Substitutions in a nanobody against a 2Fe-2S ferredoxin-type protein

The target is a 2Fe-2S ferredoxin-type domain-containing protein from Marispirochaeta aestuarii.

Target sequence: MARLTVQPENRSYPLSATVSLLNTLLRNSHPIQHKCGGKTQCGTCRIRILEGSRFLNPVGENELNRLGQENLAAGLRLACQTFAYGDVSIEIPKD

Starting nanobody, numbered sequentially along the chain: QVQLQESGGGLVQAGGSLRLSCAASGNPVSDYNIGWYRQAPGKEREFVAAILVSGLLLYADSVKGRFTISRDNAKNTVYLQMNSLKPEDTAVYYCASDAHDYWGQGTQVTVSS

Here is the predicted structure of the unmutated complex.
Amino acid sequence: MARLTVQPENRSYPLSATVSLLNTLLRNSHPIQHKCGGKTQCGTCRIRILEGSRFLNPVGENELNRLGQENLAAGLRLACQTFAYGDVSIEIPKD
Amino acid sequence: QVQLQESGGGLVQAGGSLRLSCAASGNPVSDYNIGWYRQAPGKEREFVAAILVSGLLLYADSVKGRFTISRDNAKNTVYLQMNSLKPEDTAVYYCASDAHDYWGQGTQVTVSS
């Protein structure tokens, strides 16, 4: 079974390919910074992919427009638009 | 709450094709992320393909280029078209949504050489 690991807390949660990384975090009550405008409505919730990028859905046009190429190249994704079918390790930026 | 039923499995020769159906009832299938999974004897269940509410498609590396997932809203059904089948595709295939944590009986696919 695929797992989502969040660093530096080293917390690991079961991950389903049909549930976004954001919803995986919320369903497991993982603390999420409020700079993204809220837990259920944040289309701009930023995460940084540490490991497992090969298992992620492709970056969509909306995600590219919101983040920009520089942020995507730095490994940033929007958690609400990110899905994975294998093990993924992330961190939540403190900006 | 949405109810999902798998069908379309069977015996097929290597190189052949099958189309699996995941028929939804209770709610429109288009409201859910729908995934196909499979489990071979003695192995853990593994992801095969998904179609998200947005229309985004996901495929496991082992099936890319051979399998196609699609959704027919008029029939309230998600399909898995399986082409160029190999003996290693032999498994029970299950569909599931992001709304529930249970597995049905699935549909058996057997690929013979």

All structures and effects described here come from computational predictions assessed at the binding interface, not from measurements.

Introducing N33D and L58P together greatly lowers the binder's predicted affinity. In the starting design, Asn33 in CDR1 rests against target Thr18 and hydrogen-bonds to its backbone, while Leu58 in CDR2 lies against target Asn57. The variant has no reliable bound arrangement. Aspartate lacks asparagine's side-chain hydrogen-bond donor, and proline may distort the CDR2 strand, so either substitution could be responsible.

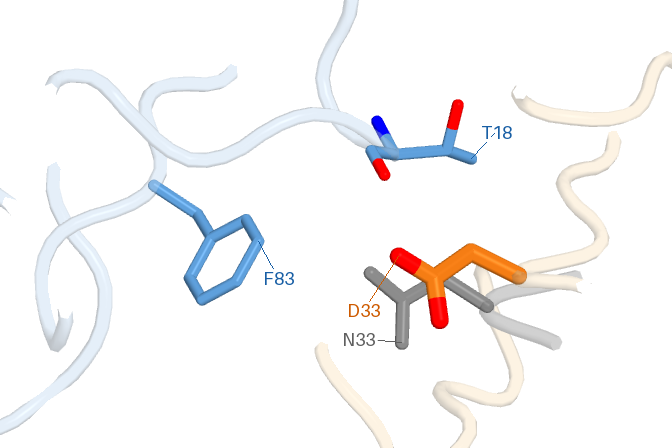
N33D is shown beside target Thr18 and Phe83, with the old side chain in gray, the new one in orange and target residues in blue. These views use one predicted model apiece and draw its polar contacts as dashes; only those that persist from model to model count as bonds in the text.

With N33Q and L56Y, the binder is expected to bind more tightly than the starting design. Gln33 gives up the hydrogen bond to target Thr18 but touches both Thr18 and Phe83, and Tyr56 in CDR2 reaches target Pro58 as well as Asn57, which leucine already touched. Elsewhere, binder Tyr37 and Lys64 gain hydrogen bonds to target Thr18 and Tyr85, respectively, and binder Asp98 loses its contact with Thr18. The larger side chains may cover the surface better, though neither can be credited alone. Both carry forward in the best design so far.

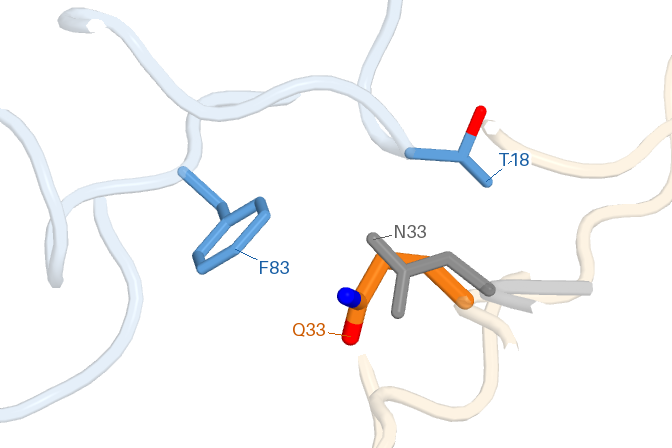
N33Q is shown with target Thr18 and Phe83.

For the L52S variant, the computed affinity declines sharply. Leu52 in CDR2 sits against target Asn57 and Phe83, and with serine there the binder cannot be placed with confidence. A small polar side chain probably cannot replace leucine's nonpolar contact with the phenyl ring.

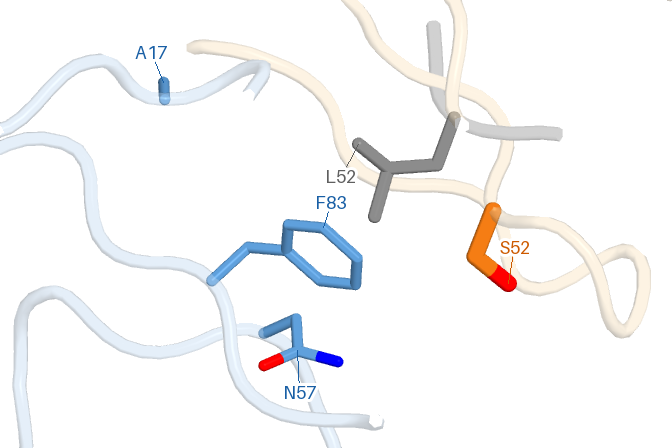
L52S is shown with target Ala17, Asn57 and Phe83.

For Q33F, the predicted effect on binding is strongly unfavorable. Gln33 lies against target Thr18 and Phe83, whereas the phenylalanine variant yields no dependable complex. Although aromatic rings often pair well, this site may suit a flexible side chain with a polar tip better than a rigid, bulky one.

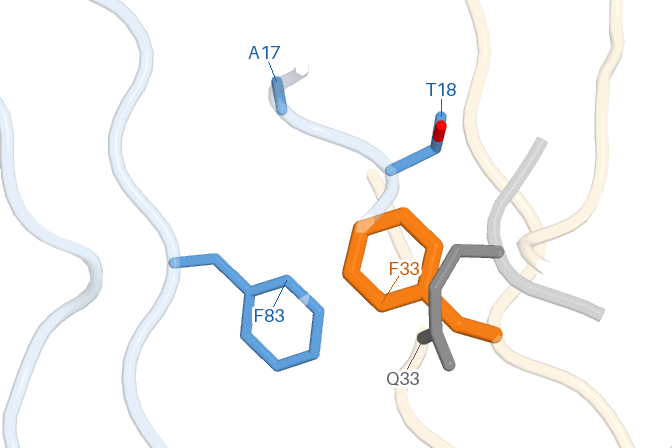
Q33F is shown with target Ala17, Thr18 and Phe83.

Introducing D98A into CDR3 greatly lowers the modelled affinity. Asp98 hydrogen-bonds through its backbone to target Arg27, and with alanine the binding mode becomes uncertain. Alanine has the same backbone groups, so that bond alone does not explain the loss. The aspartate side chain may shape the loop or supply a useful negative charge near the arginine.

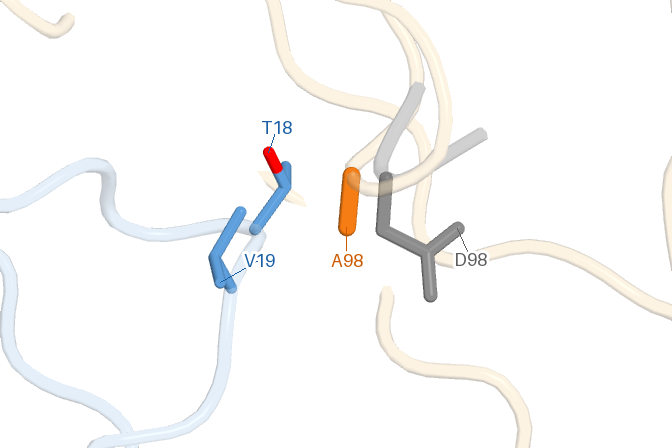
D98A is overlaid on the earlier design's pose, with target Thr18 and Val19.

The Y56L substitution brings a large predicted loss of affinity. It removes the ring that contacts target Asn57 and Pro58, and no convincing complex remains. This variant is the starting design with only N33Q, so the earlier gain depends on the change at position 56. Gln33 does not deliver it when paired with leucine.

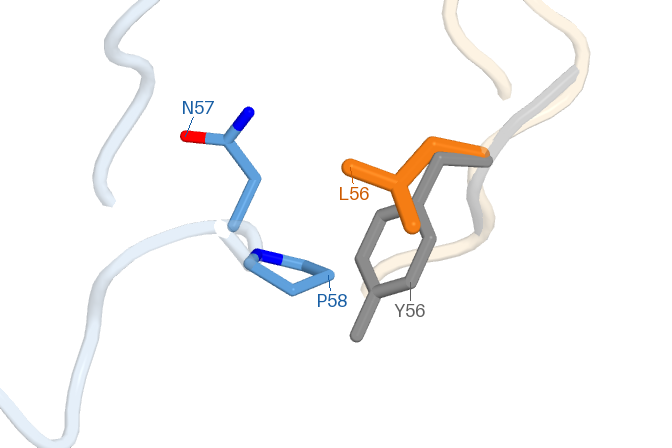
Y56L is overlaid on the earlier design's pose, with target Asn57 and Pro58.

With D98H, the binder is expected to bind much less tightly. Its placement is too uncertain to tell whether the backbone bond to target Arg27 survives. Histidine can form hydrogen bonds, but it is larger than aspartate and lacks the negative charge, and either difference may matter.

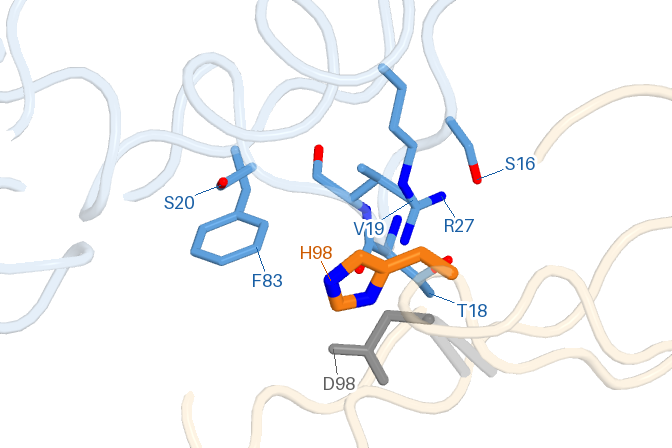
D98H is overlaid on the earlier design's pose, with nearby target residues including Thr18, Val19 and Arg27.

For the variant combining L52F and S97L, the predicted affinity declines steeply. Before the change, Leu52 contacts target Asn57 and Phe83, and Ser97 in CDR3 only grazes target Thr18. Afterward there is no well-defined binding mode. Both substitutions add bulk that could crowd the interface or shift a loop, and their effects cannot be separated.

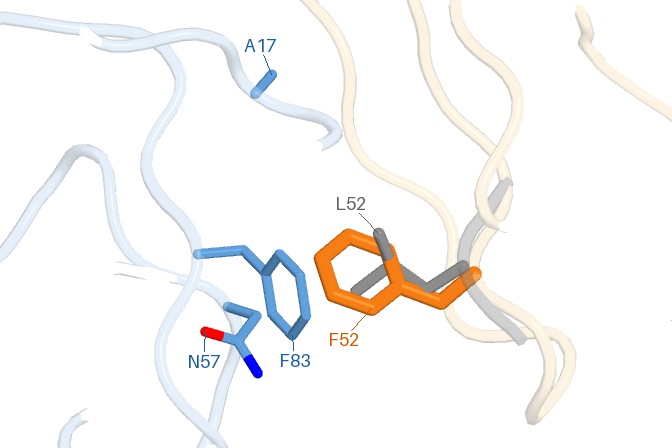
L52F is overlaid on the earlier design's pose, with target Ala17, Asn57 and Phe83.

For D98W, the computed verdict on binding is strongly unfavorable. A large indole replaces the carboxylate of the residue whose backbone bonds to target Arg27, and the binder no longer docks reliably. Since small alanine also fares badly, crowding is unlikely to be the whole explanation.

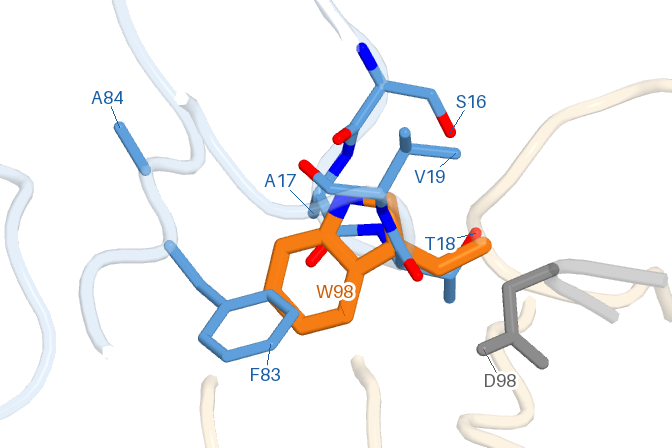
D98W is overlaid on the earlier design's pose, with nearby target residues including Thr18, Val19 and Phe83.

Introducing A96R greatly lowers the binder's predicted affinity. Ala96, at the base of CDR3, has only marginal contact with target Thr18, and the arginine variant gives no trustworthy complex. With so little contact to lose, the likelier cause is that a long, charged side chain fits poorly here.

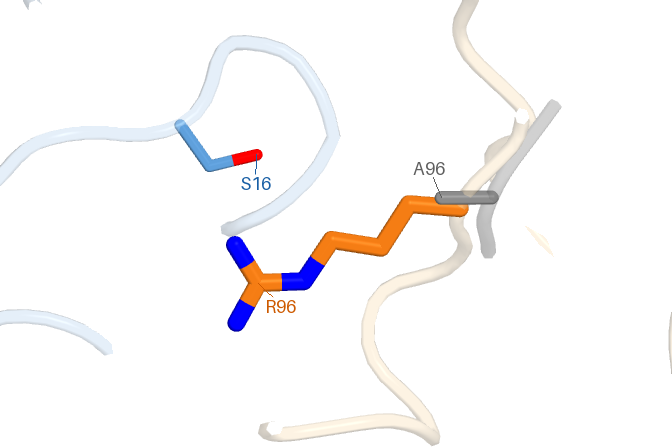
A96R is shown with target Ser16.

The Y59F substitution brings essentially no change in predicted affinity. Both tyrosine and phenylalanine at this CDR2 position just brush target Tyr85, which suggests that the hydroxyl adds little to the interface. The best design so far keeps Tyr59.

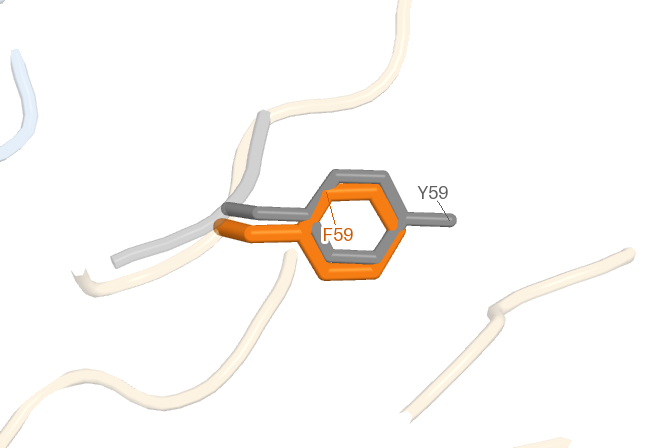
Y59F is shown with no target residue close enough to be drawn.

With I34F, the binder is expected to bind more tightly. This CDR1 residue hardly reaches target Thr18 before or after the change. Elsewhere, hydrogen bonds disappear between binder Tyr37 and target Thr18, and from binder Asp61 and Lys64 to target Tyr85. The contacts therefore do not explain the gain. This position usually faces a nanobody's core, so the ring may act by adjusting how CDR1 sits. Phe34 joins Gln33 and Tyr56 in the best design so far.

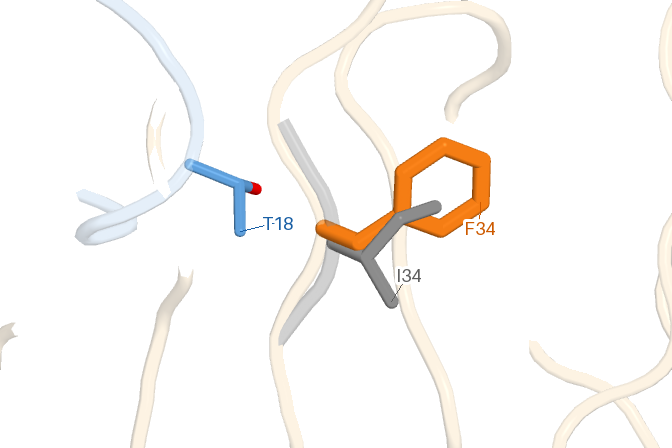
I34F is shown with target Thr18.

For the D98N variant, the modelled affinity declines sharply. In the best design so far, Asp98 rests against target Val19 and keeps its backbone bond to Arg27. Asn98 retains that bond but lies against target Thr18 instead, and binder Gln33 gains a hydrogen bond to the Thr18 backbone. Asparagine is nearly the same shape as aspartate, so the result points toward a role for the negative charge, although no salt bridge is seen at this position.

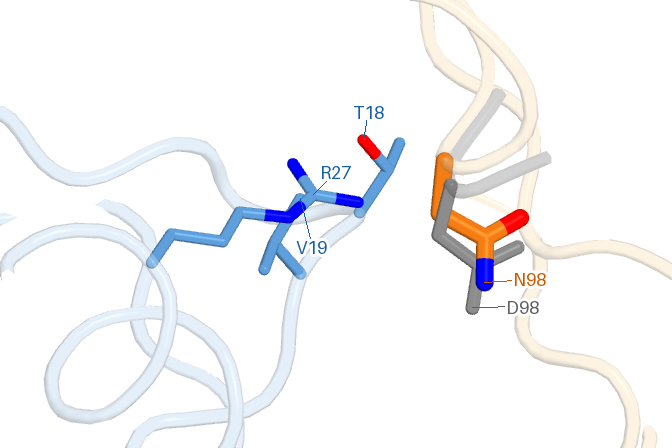
D98N is shown with target Thr18, Val19 and Arg27.

For L58A, the predicted effect on binding is about neutral. Leu58 contacts target Asn57 and Tyr85, while alanine keeps only Tyr85. The backbone bond from binder Asp98 to target Arg27 also disappears. Neither lost interaction seems essential, which supports the idea that Asp98 matters through its side chain. Leu58 is retained.

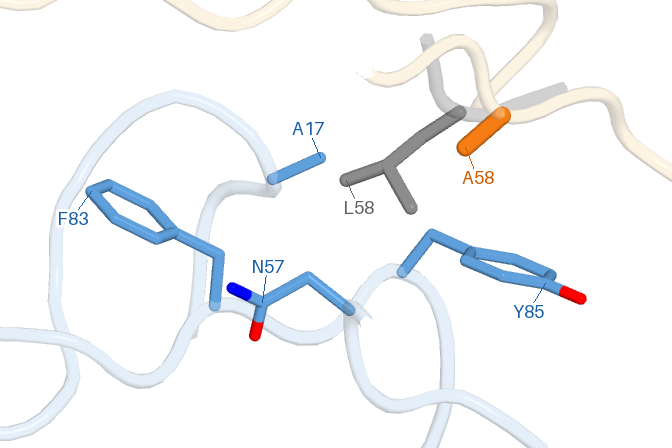
L58A is shown with target Ala17, Asn57, Phe83 and Tyr85.

Introducing L52M greatly lowers the computed affinity. Leucine's fit against target Asn57 and Phe83 gives way to an uncertain binding mode. Methionine is also nonpolar, but it is unbranched and more flexible. Taken with the serine result, this suggests that the site depends on leucine's shape as well as its hydrophobicity.

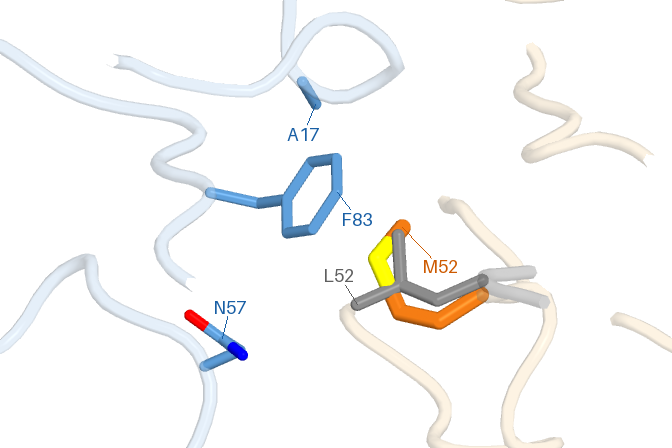
L52M is shown with target Ala17, Asn57 and Phe83.

The D98T substitution brings a large predicted loss of affinity. Where Asp98 contacts target Val19 and Arg27, the threonine variant has no reliable placement. A small polar side chain is apparently not enough. Like the other replacements at this position, threonine removes the carboxylate.

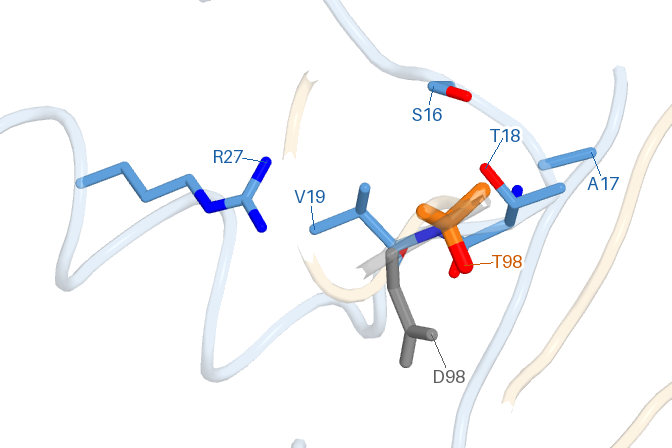
D98T is overlaid on the earlier design's pose, with nearby target residues including Thr18, Val19 and Arg27.

With L58N, the binder is expected to bind much less tightly. Leu58 lies against target Asn57 and Tyr85, and the asparagine variant does not settle into a credible complex. Because alanine is tolerated, losing leucine's bulk is an unlikely cause. A polar amide may instead be costly to bury beside the tyrosine ring.

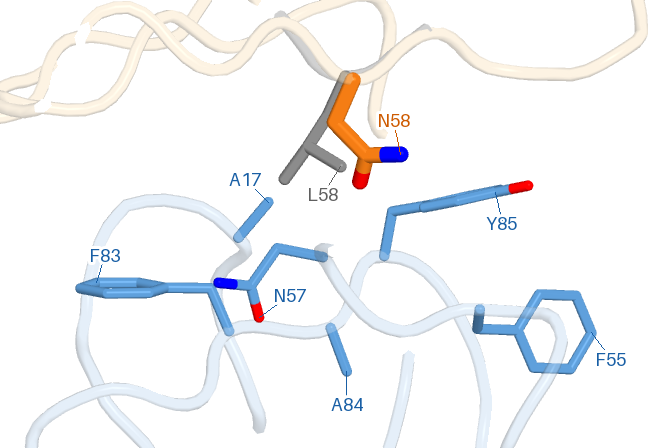
L58N is shown with nearby target residues including Asn57, Phe83 and Tyr85.

For the Y56T variant, the predicted affinity improves. Tyr56 rests against target Asn57 and Pro58, whereas threonine only skims them, so direct contact does not account for the gain. Threonine's β-branched side chain may favor the local strand conformation in a way that leucine does not, though only threonine is tested alongside Phe34. Thr56 is carried forward.

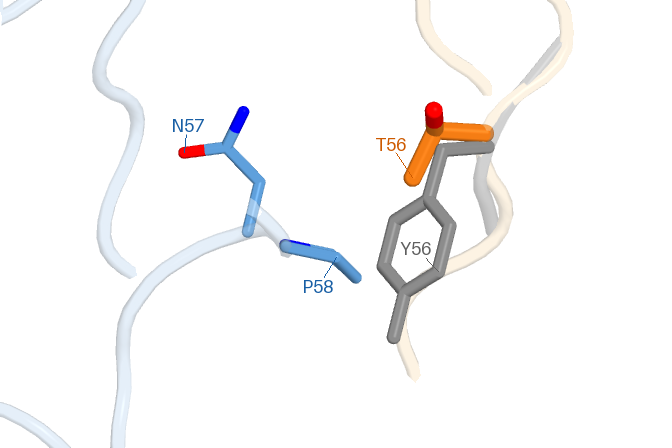
Y56T is shown with target Asn57 and Pro58.

The best design overall carries N33Q, I34F and L56T relative to the start. It has a confidently modelled interface and is predicted to bind far better than the starting nanobody.

Final sequence: QVQLQESGGGLVQAGGSLRLSCAASGNPVSDYQFGWYRQAPGKEREFVAAILVSGTLLYADSVKGRFTISRDNAKNTVYLQMNSLKPEDTAVYYCASDAHDYWGQGTQVTVSS

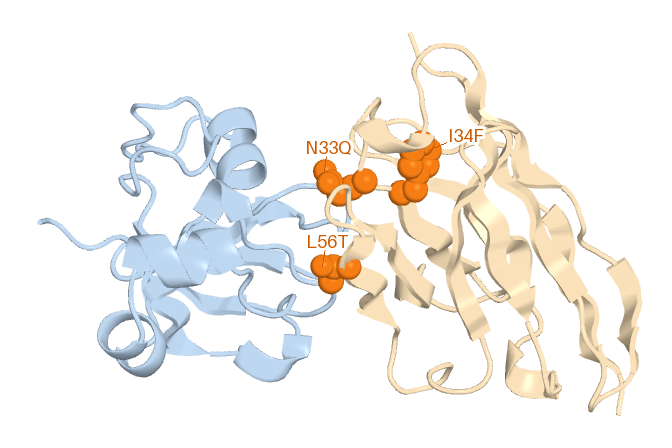
The whole final complex is shown with the target in pale blue, the binder in pale orange and the side chains changed by N33Q, I34F and L56T as orange spheres.

Against this target, the predictions favor a binder that covers the loop residues Ala17 to Val19, Asn57, Phe83 and Tyr85. Binder Gln33 lies against Thr18 and Phe83, Leu52 against Asn57 and Phe83, Leu58 against Asn57 and Tyr85, and Asp98 against Val19. The binder's framework also contributes, although no variant tests it. Its Phe47 contacts target Ala17 and Tyr85, its Asp61 forms a salt bridge with target Arg54, and its Tyr37 and Glu44 hydrogen-bond to the backbones of target Ala17 and Met1, respectively.

The clearest predicted preferences in the binder are aspartate at 98, where even asparagine fares badly, and leucine at 52, where even methionine does. Position 58 accepts nonpolar leucine or alanine, and position 59 accepts tyrosine or phenylalanine. Glutamine at 33 does well with tyrosine or threonine at 56, and Phe34 and Thr56 are favored despite making little direct contact. The predictions argue against phenylalanine at 33, leucine at 56 alongside Gln33, asparagine at 58, arginine at 96, and the pairs N33D with L58P and L52F with S97L.